Changing an antibody Fv against an AsnC/Lrp ligand binding domain

The starting design is an antibody Fv that sits across two helices and a nearby loop and strand of its target, an AsnC/Lrp ligand binding domain-containing transcription regulator from the TACK group. Every structure and outcome here is computed, and nothing has been measured in an assay.

Target: MILVSACVLIRTSHGKFKEAVERIQQIKGVARVFPVLGRYDAVADVECPSISELGSTVVRISRLAGVVFTETLVEVQKQE

Starting design: VH: QVQLVQSGAEVKKPGASVKVSCKGSGYDFTNKQIHWVRQAPGQRLEWIGEISPLFGTARYNQKFKGRVTLTVDISASTAYMELSSLRSEDTAVYYCARLLNIDRPSFIWGQGTLVTVSS VL: DVVMTQSPLSLPVTPGEPASISCRSSQSLVDEDGDTDLNWYLQKPGQSPQLLIYGVSNRASGVPDRFSGSGSGTDFTLKISRVEAEDVGVYYCMQFLDNRMTFGQGTKVEIK

This is the structural model for those sequences.
């Protein structure tokens, strides 16, 4: 099965970082999520069977309480 | 490849405590929460709580709050469930479980740990 | 807290016949995205629960197509079109709304 991979950059609101990361960890399509320093507060690695499912996962992340802003970087698929 | 291996069966007296371990392998232990569930003889499966290995944050079923403590040892890739003030009603098989990475609605389960509380 | 109620609690069946198990939740299981995390498990004696159906109607990998799930909102059904001897055990519905597992009482399916 060929997976669509993306990196979701996440900014959280003050005081909601830990709660948001813990909830993101359990979302379908999220392979891992980890804290970062800088412009964003966390990065989620997402793997889905389709672009449609990736979109749904990103929307679910973006609508969580404490998630203020996301930016999604979709991996360019390799040809086989 | 992903496995959860639990500690062995325990026999305890009422009023004692028990600590069950759950060792994860085949994945980065901090990636997913560990859930704990029990099943008493002839009873439904019952959620005890969950713990995030990344932050050590636990959430508990209110029924068990005050008697259960969930902890992790990241360096050993092991989660622990400690249940205190044991009663005969706590006799059950205790399971740990975590979400699968790709098949999110499903869980990988440990083999179960029988805890028997008897006088 | 969400309460899950199964019926029947005991289901003796004749091999080759259909079987149907009902599961009802105390509140809607539809999440904010319109998805429903209602799963069905089979637990055989001495084993951990095995996933049969996830998301109401999706068969897990390796699950025979004689198993099907349906329902919405608060009412859900697992059907076995032709029961086989290997299908005996206790069937559970489970919801995972808000990352909290809640199980039904279980339905013990056994051969008459």
């Amino acid at each position: 099965m060929i997976l669509v991979s993306a990196c979701v950059l996440i900014r959280t609101s003050h005081g909601k970082f830990k709660e948001a990361v813990e909830r993101i960890q359990q979302i379908k399509g999220v392979a891992r999520v980890f804290p970062v320093l800088g412009r964003y507060d966390a990065v989620a690695d997402v793997e889905c069977p389709s672009i449609s499912e990736l979109g749904s996962t990103v929307v679910r992340i973006s609508r969580l309480a404490g998630v203020v802003f996301t930016e999604t970087l979709v991996e360019v698929q390799k040809q086989e | 490849q992903v496995q959860l291996v639990q500690s062995g069966a325990e026999v305890k007296k009422p009023g004692a405590s028990v600590k069950v371990s759950c060792k994860g392998s085949g994945y980065d232990f901090t990636n997913k929460q560990i859930h704990w569930v029990r099943q008493a003889p002839g009873q439904r499966l019952e959620w005890i709580g969950e713990i995030s290995p990344l932050f050590g944050t636990a959430r508990y079923n209110q029924k068990f709050k005050g008697r259960v403590t969930l902890t992790v040892d990241i360096s050993a890739s092991t989660a622990y469930m400690e249940l205190s003030s044991l009663r005969s009603e706590d006799t059950a098989v205790y399971y740990c479980a975590r979400l699968l990475n790709i098949d999110r609605p499903s869980f990988i389960w440990g083999q179960g740990t029988l805890v028997t509380v008897s006088s | 807290d969400v309460v899950m109620t199964q019926s029947p609690l005991s289901l003796p069946v004749t091999p080759g016949e259909p079987a149907s198990i009902s599961c009802r939740s105390s509140q809607s299981l539809v999440d904010e995205d319109g998805d429903t995390d209602l799963n069905w498990y089979l637990q055989k004696p001495g084993q951990s629960p095995q996933l049969l159906i996830y998301g109401v109607s999706n068969r897990a990998s390796g699950v025979p197509d004689r198993f099907s799930g349906s329902g919405s909102g608060t009412d859900f059904t697992l059907k076995i079109s032709r029961v086989e001897a290997e299908d005996v055990g206790v069937y559970y519905c489970m919801q995972f709304l808000d990352n909290r597992m809640t199980f039904g009482q279980g339905t013990k399916v056994e051969i008459k």

Binder residues carry H: or L: for the heavy or light chain, and target residues have no prefix. Numbering runs sequentially along each chain, without an antibody scheme.

H:K32 and H:Q33 hydrogen-bond around Q25, while H:E50 and H:L99 meet Q26. H:F55 lies against F17, K18, V21 and E22 on the same helix. On the other helix, R60 forms salt bridges with L:D31 and L:D33. Each mutant is compared with the parent, meaning the best design so far.

The first mutant combines H:L99E, L:D31F and L:D33N, and is predicted to be very damaging. It puts a charge where leucine rests on Q26 and removes both of those acidic partners of R60. Either could be costly, but with no reliable pose the changes cannot be separated.

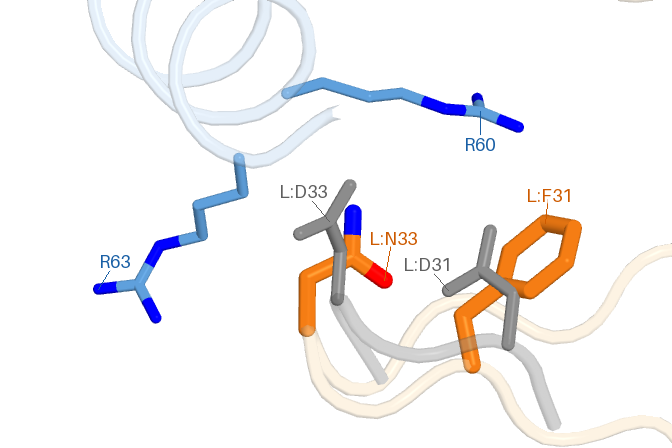
L:D33N and L:D31F laid onto the parent's pose near R60 and R63, with old side chains gray, new ones orange and target residues blue. Dashes in these pictures mark polar contacts in a single prediction; the text goes by what most predictions agree on, which may be fewer bonds.

H:L54Q is a poorer predicted binder. The leucine touches P35, and the mutant cannot be placed confidently. A polar amide is probably a worse match for the nonpolar proline ring.

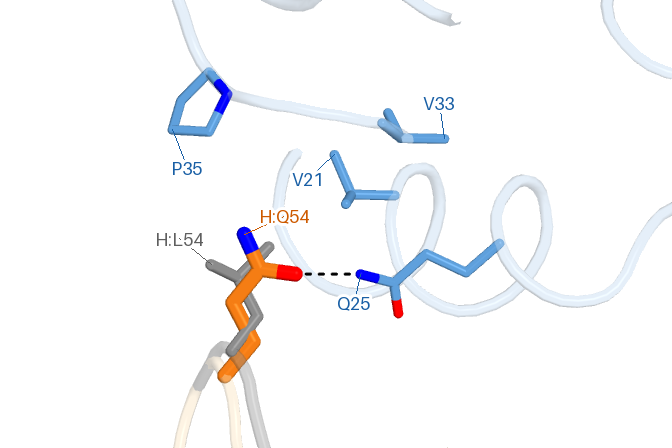
H:L54Q with target V21, Q25, V33 and P35.

H:S52D is predicted to be harmful. The serine sits against E22, so aspartate would bring two negative charges together. Repulsion is a plausible cause, although the mutant's pose is uncertain.

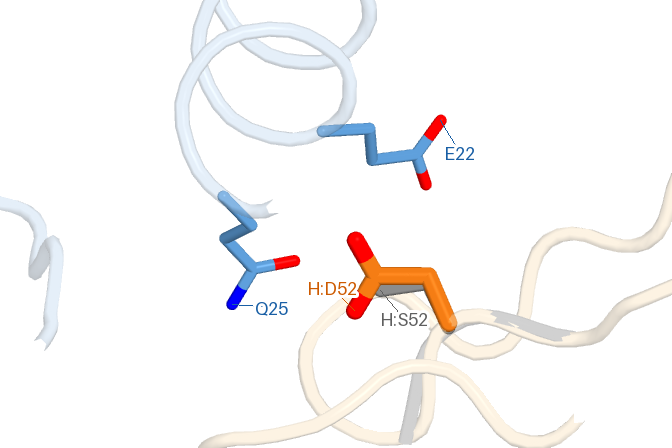
H:S52D laid onto the parent's pose beside E22 and Q25.

Together, H:N31L, H:Q33L and H:L54I give a far poorer predicted binder. In the parent, H:N31 touches R32, H:Q33 hydrogen-bonds to Q25 and the E22 backbone, and H:L54 meets P35. Losing polar groups while reshaping a nonpolar contact may spoil the fit, but no dependable pose emerges and no single change can be blamed.

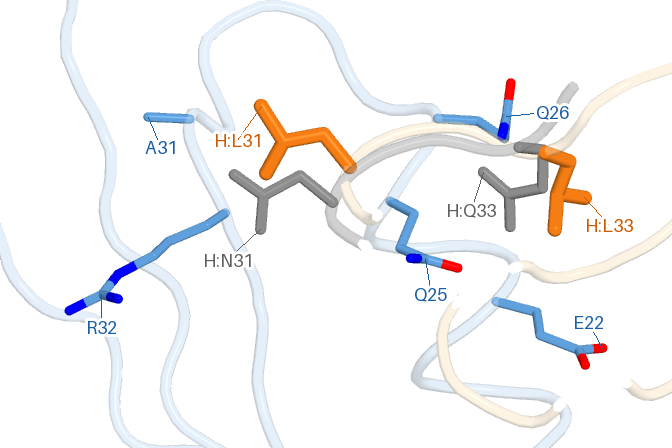
H:Q33L and H:N31L with E22, Q25, Q26, A31 and R32.

The combination of H:K32W, L:D31Y and L:N99L is predicted to be damaging. It replaces the lysine that bonds to the Q25 and V30 backbones, an acid paired with R60, and an asparagine touching Q26. Where the new side chains settle is unclear, though the aromatic rings are unlikely to reproduce what the charged groups do.

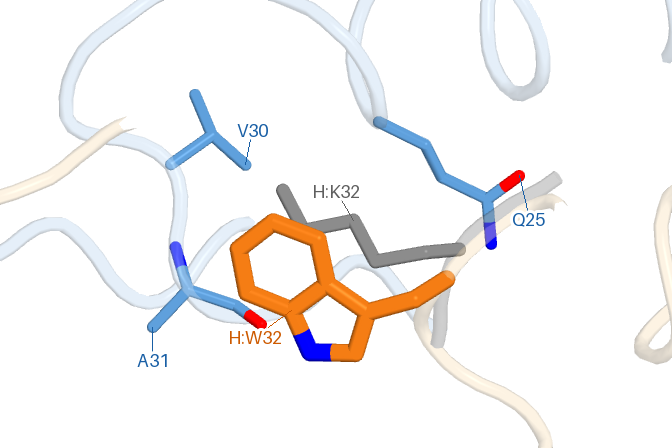
H:K32W beside Q25, V30 and A31.

On its own, L:N99L is predicted to be harmless. Leucine touches Q26 as asparagine does. Elsewhere, H:E50 loses its hydrogen bond to Q26 and H:N101 gains one to the I27 backbone. This suggests that the previous mutant's trouble involves one or both aromatic changes. With no gain, the parent stays.

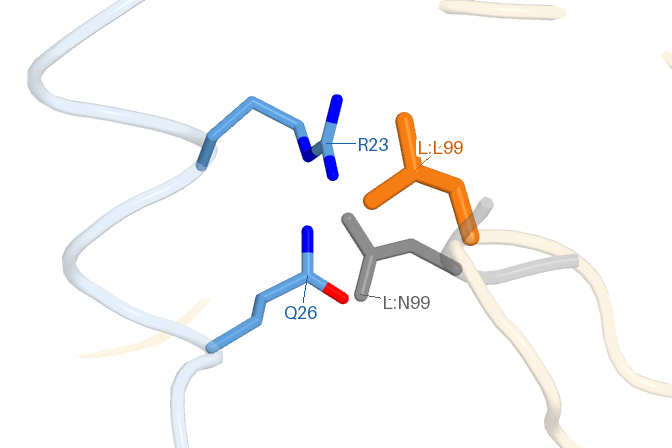
L:N99L near R23 and Q26.

H:Q33F is predicted to be tolerated, and is not carried forward. The ring lies against E22, Q25 and Q26 without glutamine's hydrogen bonds. The pose shifts, and H:I102 and L:D31 reach K28, while H:K32 loses its bond to Q25 and both H:E50 and H:L99 lose contacts with Q26. The gains and losses seem to cancel.

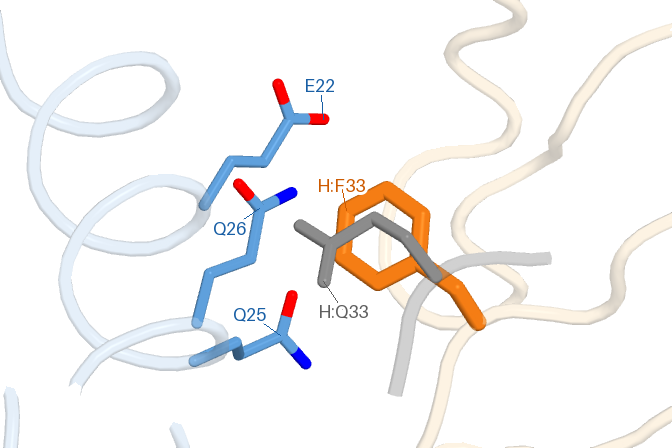
H:Q33F with E22, Q25 and Q26.

H:N101G is predicted to be helpful and becomes the parent. The asparagine only grazes G29, V30 and A31, and glycine just brushes V30, but the neighboring H:I102 gains contact with A31. Dropping a little-used side chain and freeing the backbone may let CDR-H3 settle closer.

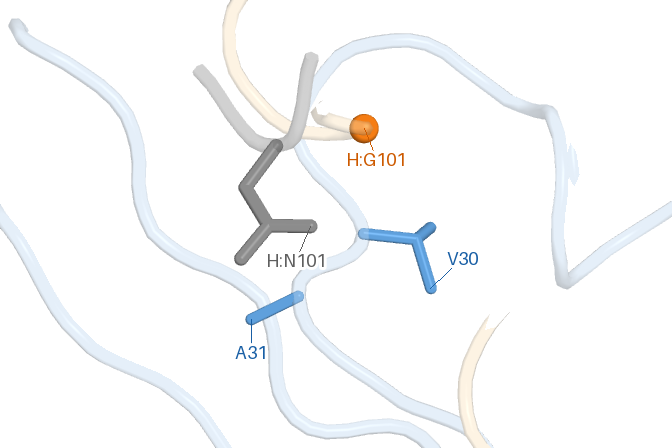
H:N101G beside V30 and A31.

Adding H:N31D, H:P105Q and L:D33F makes a better predicted binder, and all three are carried forward. H:D31 stays against R32, now with a complementary charge, and its backbone hydrogen-bonds to Q25. L:F33 trades the R60 salt bridge for contact with V59, R60 and R63, whose nonpolar portions can suit a ring. Neither residue at H:105 touches the target consistently. The individual contributions are unresolved.

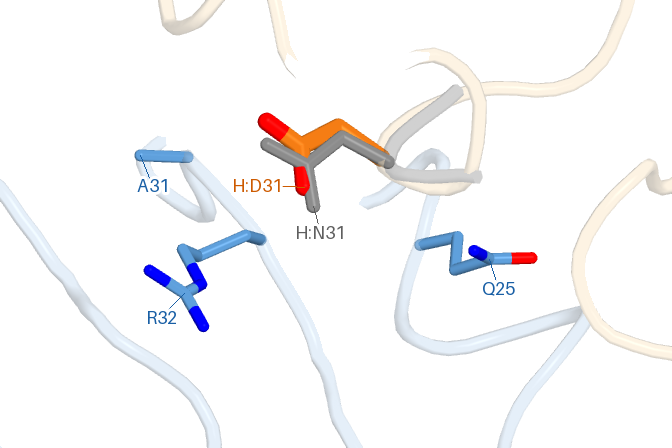
H:N31D with Q25, A31 and R32.

H:I102T is predicted to be advantageous and gives the next parent. Isoleucine rests against G29, A31 and E47. Threonine lies along G29, V30 and A31, hydrogen-bonds to the E47 backbone, and pairs its own backbone with that of G29. A smaller branched side chain with a hydroxyl appears to suit this exposed main chain. H:L54 also picks up Q25.

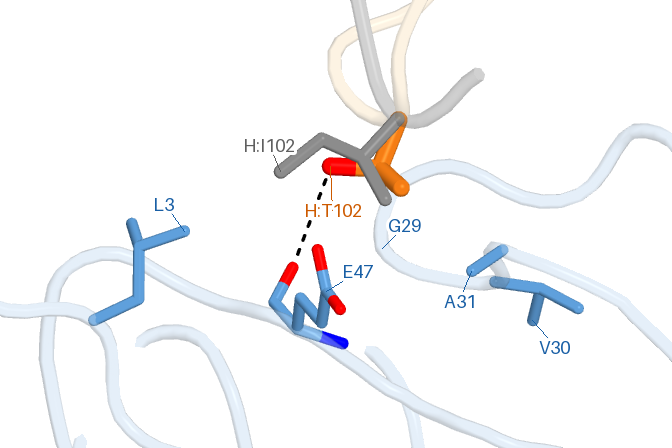
H:I102T with target residues L3, G29, V30, A31 and E47.

H:L99H is predicted to be very harmful. Leucine lies against Q26, whereas histidine finds no stable contact. H:L54 also loses Q25, L:F33 loses S56, and a salt bridge from L:E32 to R63 disappears, suggesting a disturbance that spreads across both chains.

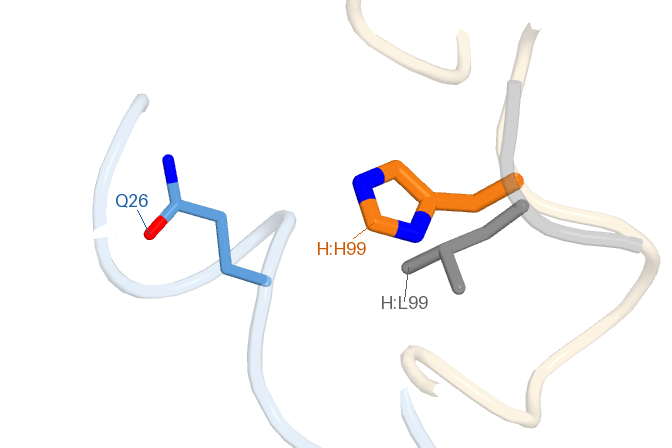
H:L99H and target Q26.

With H:D31N, H:L100S and L:F33D, the design is a poorer predicted binder. Two changes restore starting residues. H:N31 bonds to the A31 backbone but lacks the salt bridge that H:D31 now makes with R32. L:D33 forms polar bonds to S56 and R60 in place of the ring's contact with S56, V59 and R60. H:K32 also loses its bonds to the target backbone. The reversions may explain the result, but H:100, despite having no stable target contact, could affect loop shape.

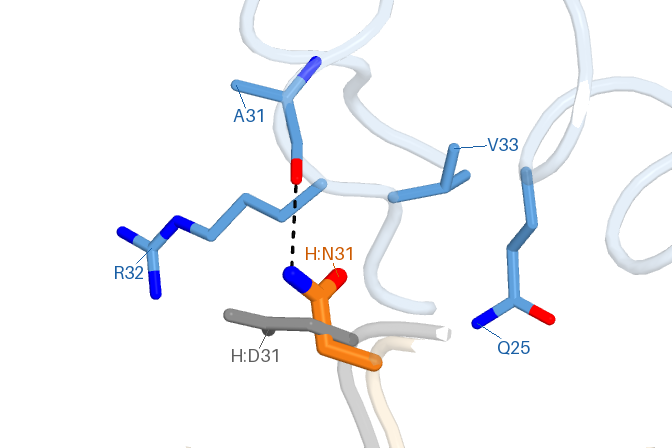
H:D31N with Q25, A31, R32 and V33.

H:L99Y is predicted to be severely damaging. Tyrosine still touches Q26, and the light chain gains contacts with Q26 and R63. In CDR-H2, however, H:S52 loses a hydrogen bond to Q25, H:L54 leaves Q25 and H:F55 leaves P35. Taken with histidine and, less directly, glutamate, this suggests that the site prefers a moderately sized aliphatic side chain.

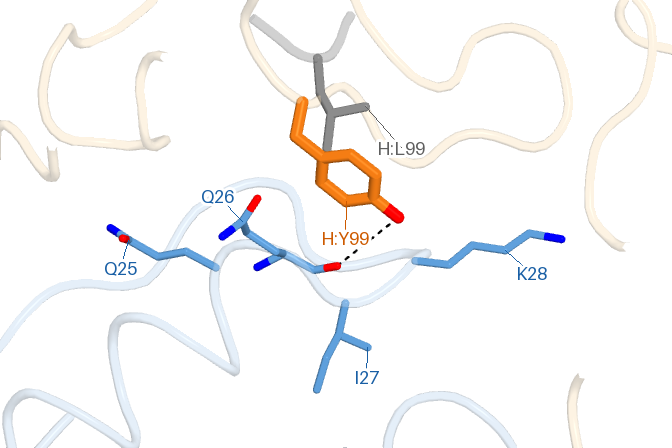
H:L99Y with Q25, Q26, I27 and K28.

H:Q33T is predicted to be neutral, so the parent is retained. Threonine keeps a hydrogen bond to Q25 and contact with Q26, but not the bond to E22. The H:T57 backbone gains a bond to E22, while H:K32 loses its bonds to Q25 and V30 and H:L54 leaves P35. The contacts do not fully explain why this costs so little.

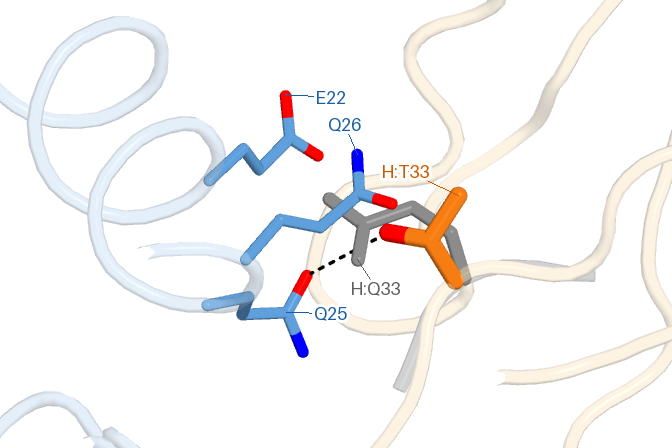
H:Q33T beside E22, Q25 and Q26.

The mutant carrying H:E50D, H:L54N and H:F55R is a much poorer predicted binder. It shortens the acid that bonds to Q26 and puts polar or charged groups where leucine and phenylalanine cover the patch around F17, V21 and P35. Losing that nonpolar cover would fit the H:L54Q result, but there is no trustworthy pose to check.

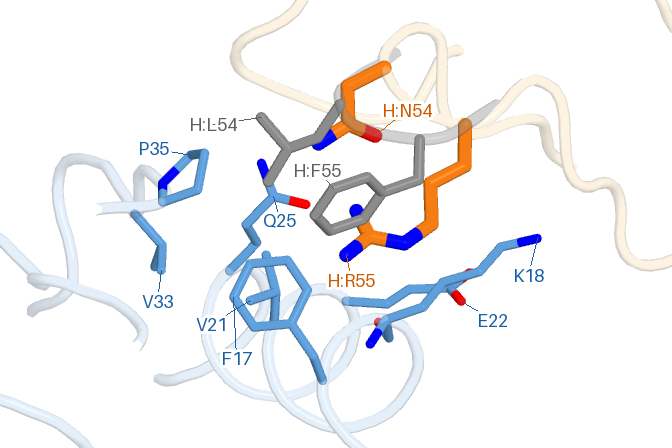
H:F55R and H:L54N with F17, K18, V21, E22, Q25, V33 and P35.

The best design overall is the H:I102T mutant, which also carries H:N31D, H:N101G, H:P105Q and L:D33F. It is a far better predicted binder than the start, with a confidently modelled interface.

Final design: VH: QVQLVQSGAEVKKPGASVKVSCKGSGYDFTDKQIHWVRQAPGQRLEWIGEISPLFGTARYNQKFKGRVTLTVDISASTAYMELSSLRSEDTAVYYCARLLGTDRQSFIWGQGTLVTVSS VL: DVVMTQSPLSLPVTPGEPASISCRSSQSLVDEFGDTDLNWYLQKPGQSPQLLIYGVSNRASGVPDRFSGSGSGTDFTLKISRVEAEDVGVYYCMQFLDNRMTFGQGTKVEIK

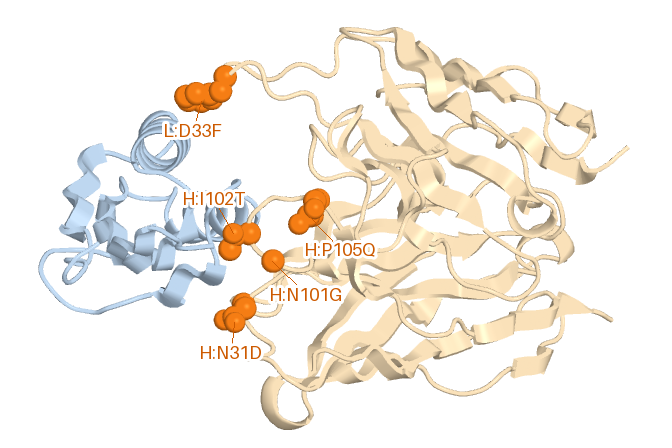
The final complex, with the target pale blue, the binder pale orange and side chains that differ from the start as orange spheres.

For this target, the predictions favor a hydrogen-bond network around E22, Q25 and Q26, supplied by H:K32, H:Q33, H:H35, H:E50, H:S52 and H:T57. Alongside it they favor nonpolar contact, with leucine at H:99 against Q26, and H:L54 and H:F55 over the F17, V21 and P35 patch. Near target residues 29 to 31 they prefer small side chains, with glycine at H:101 and a hydrogen-bonding threonine at H:102. An acid at H:31 facing R32 and an aromatic at L:33 over V59 are supported only as parts of combinations. The light chain acids L:D31, L:E32 and L:D35 complement the basic patch of K28, R60 and R63.

H:33 and L:99 show some latitude. The predictions argue against rings at H:99, an acid at H:52 next to E22, and a polar amide at H:54. From combined changes, and so more tentatively, they also disfavor a charge at H:99 or H:55 and an aromatic at H:32 or L:31.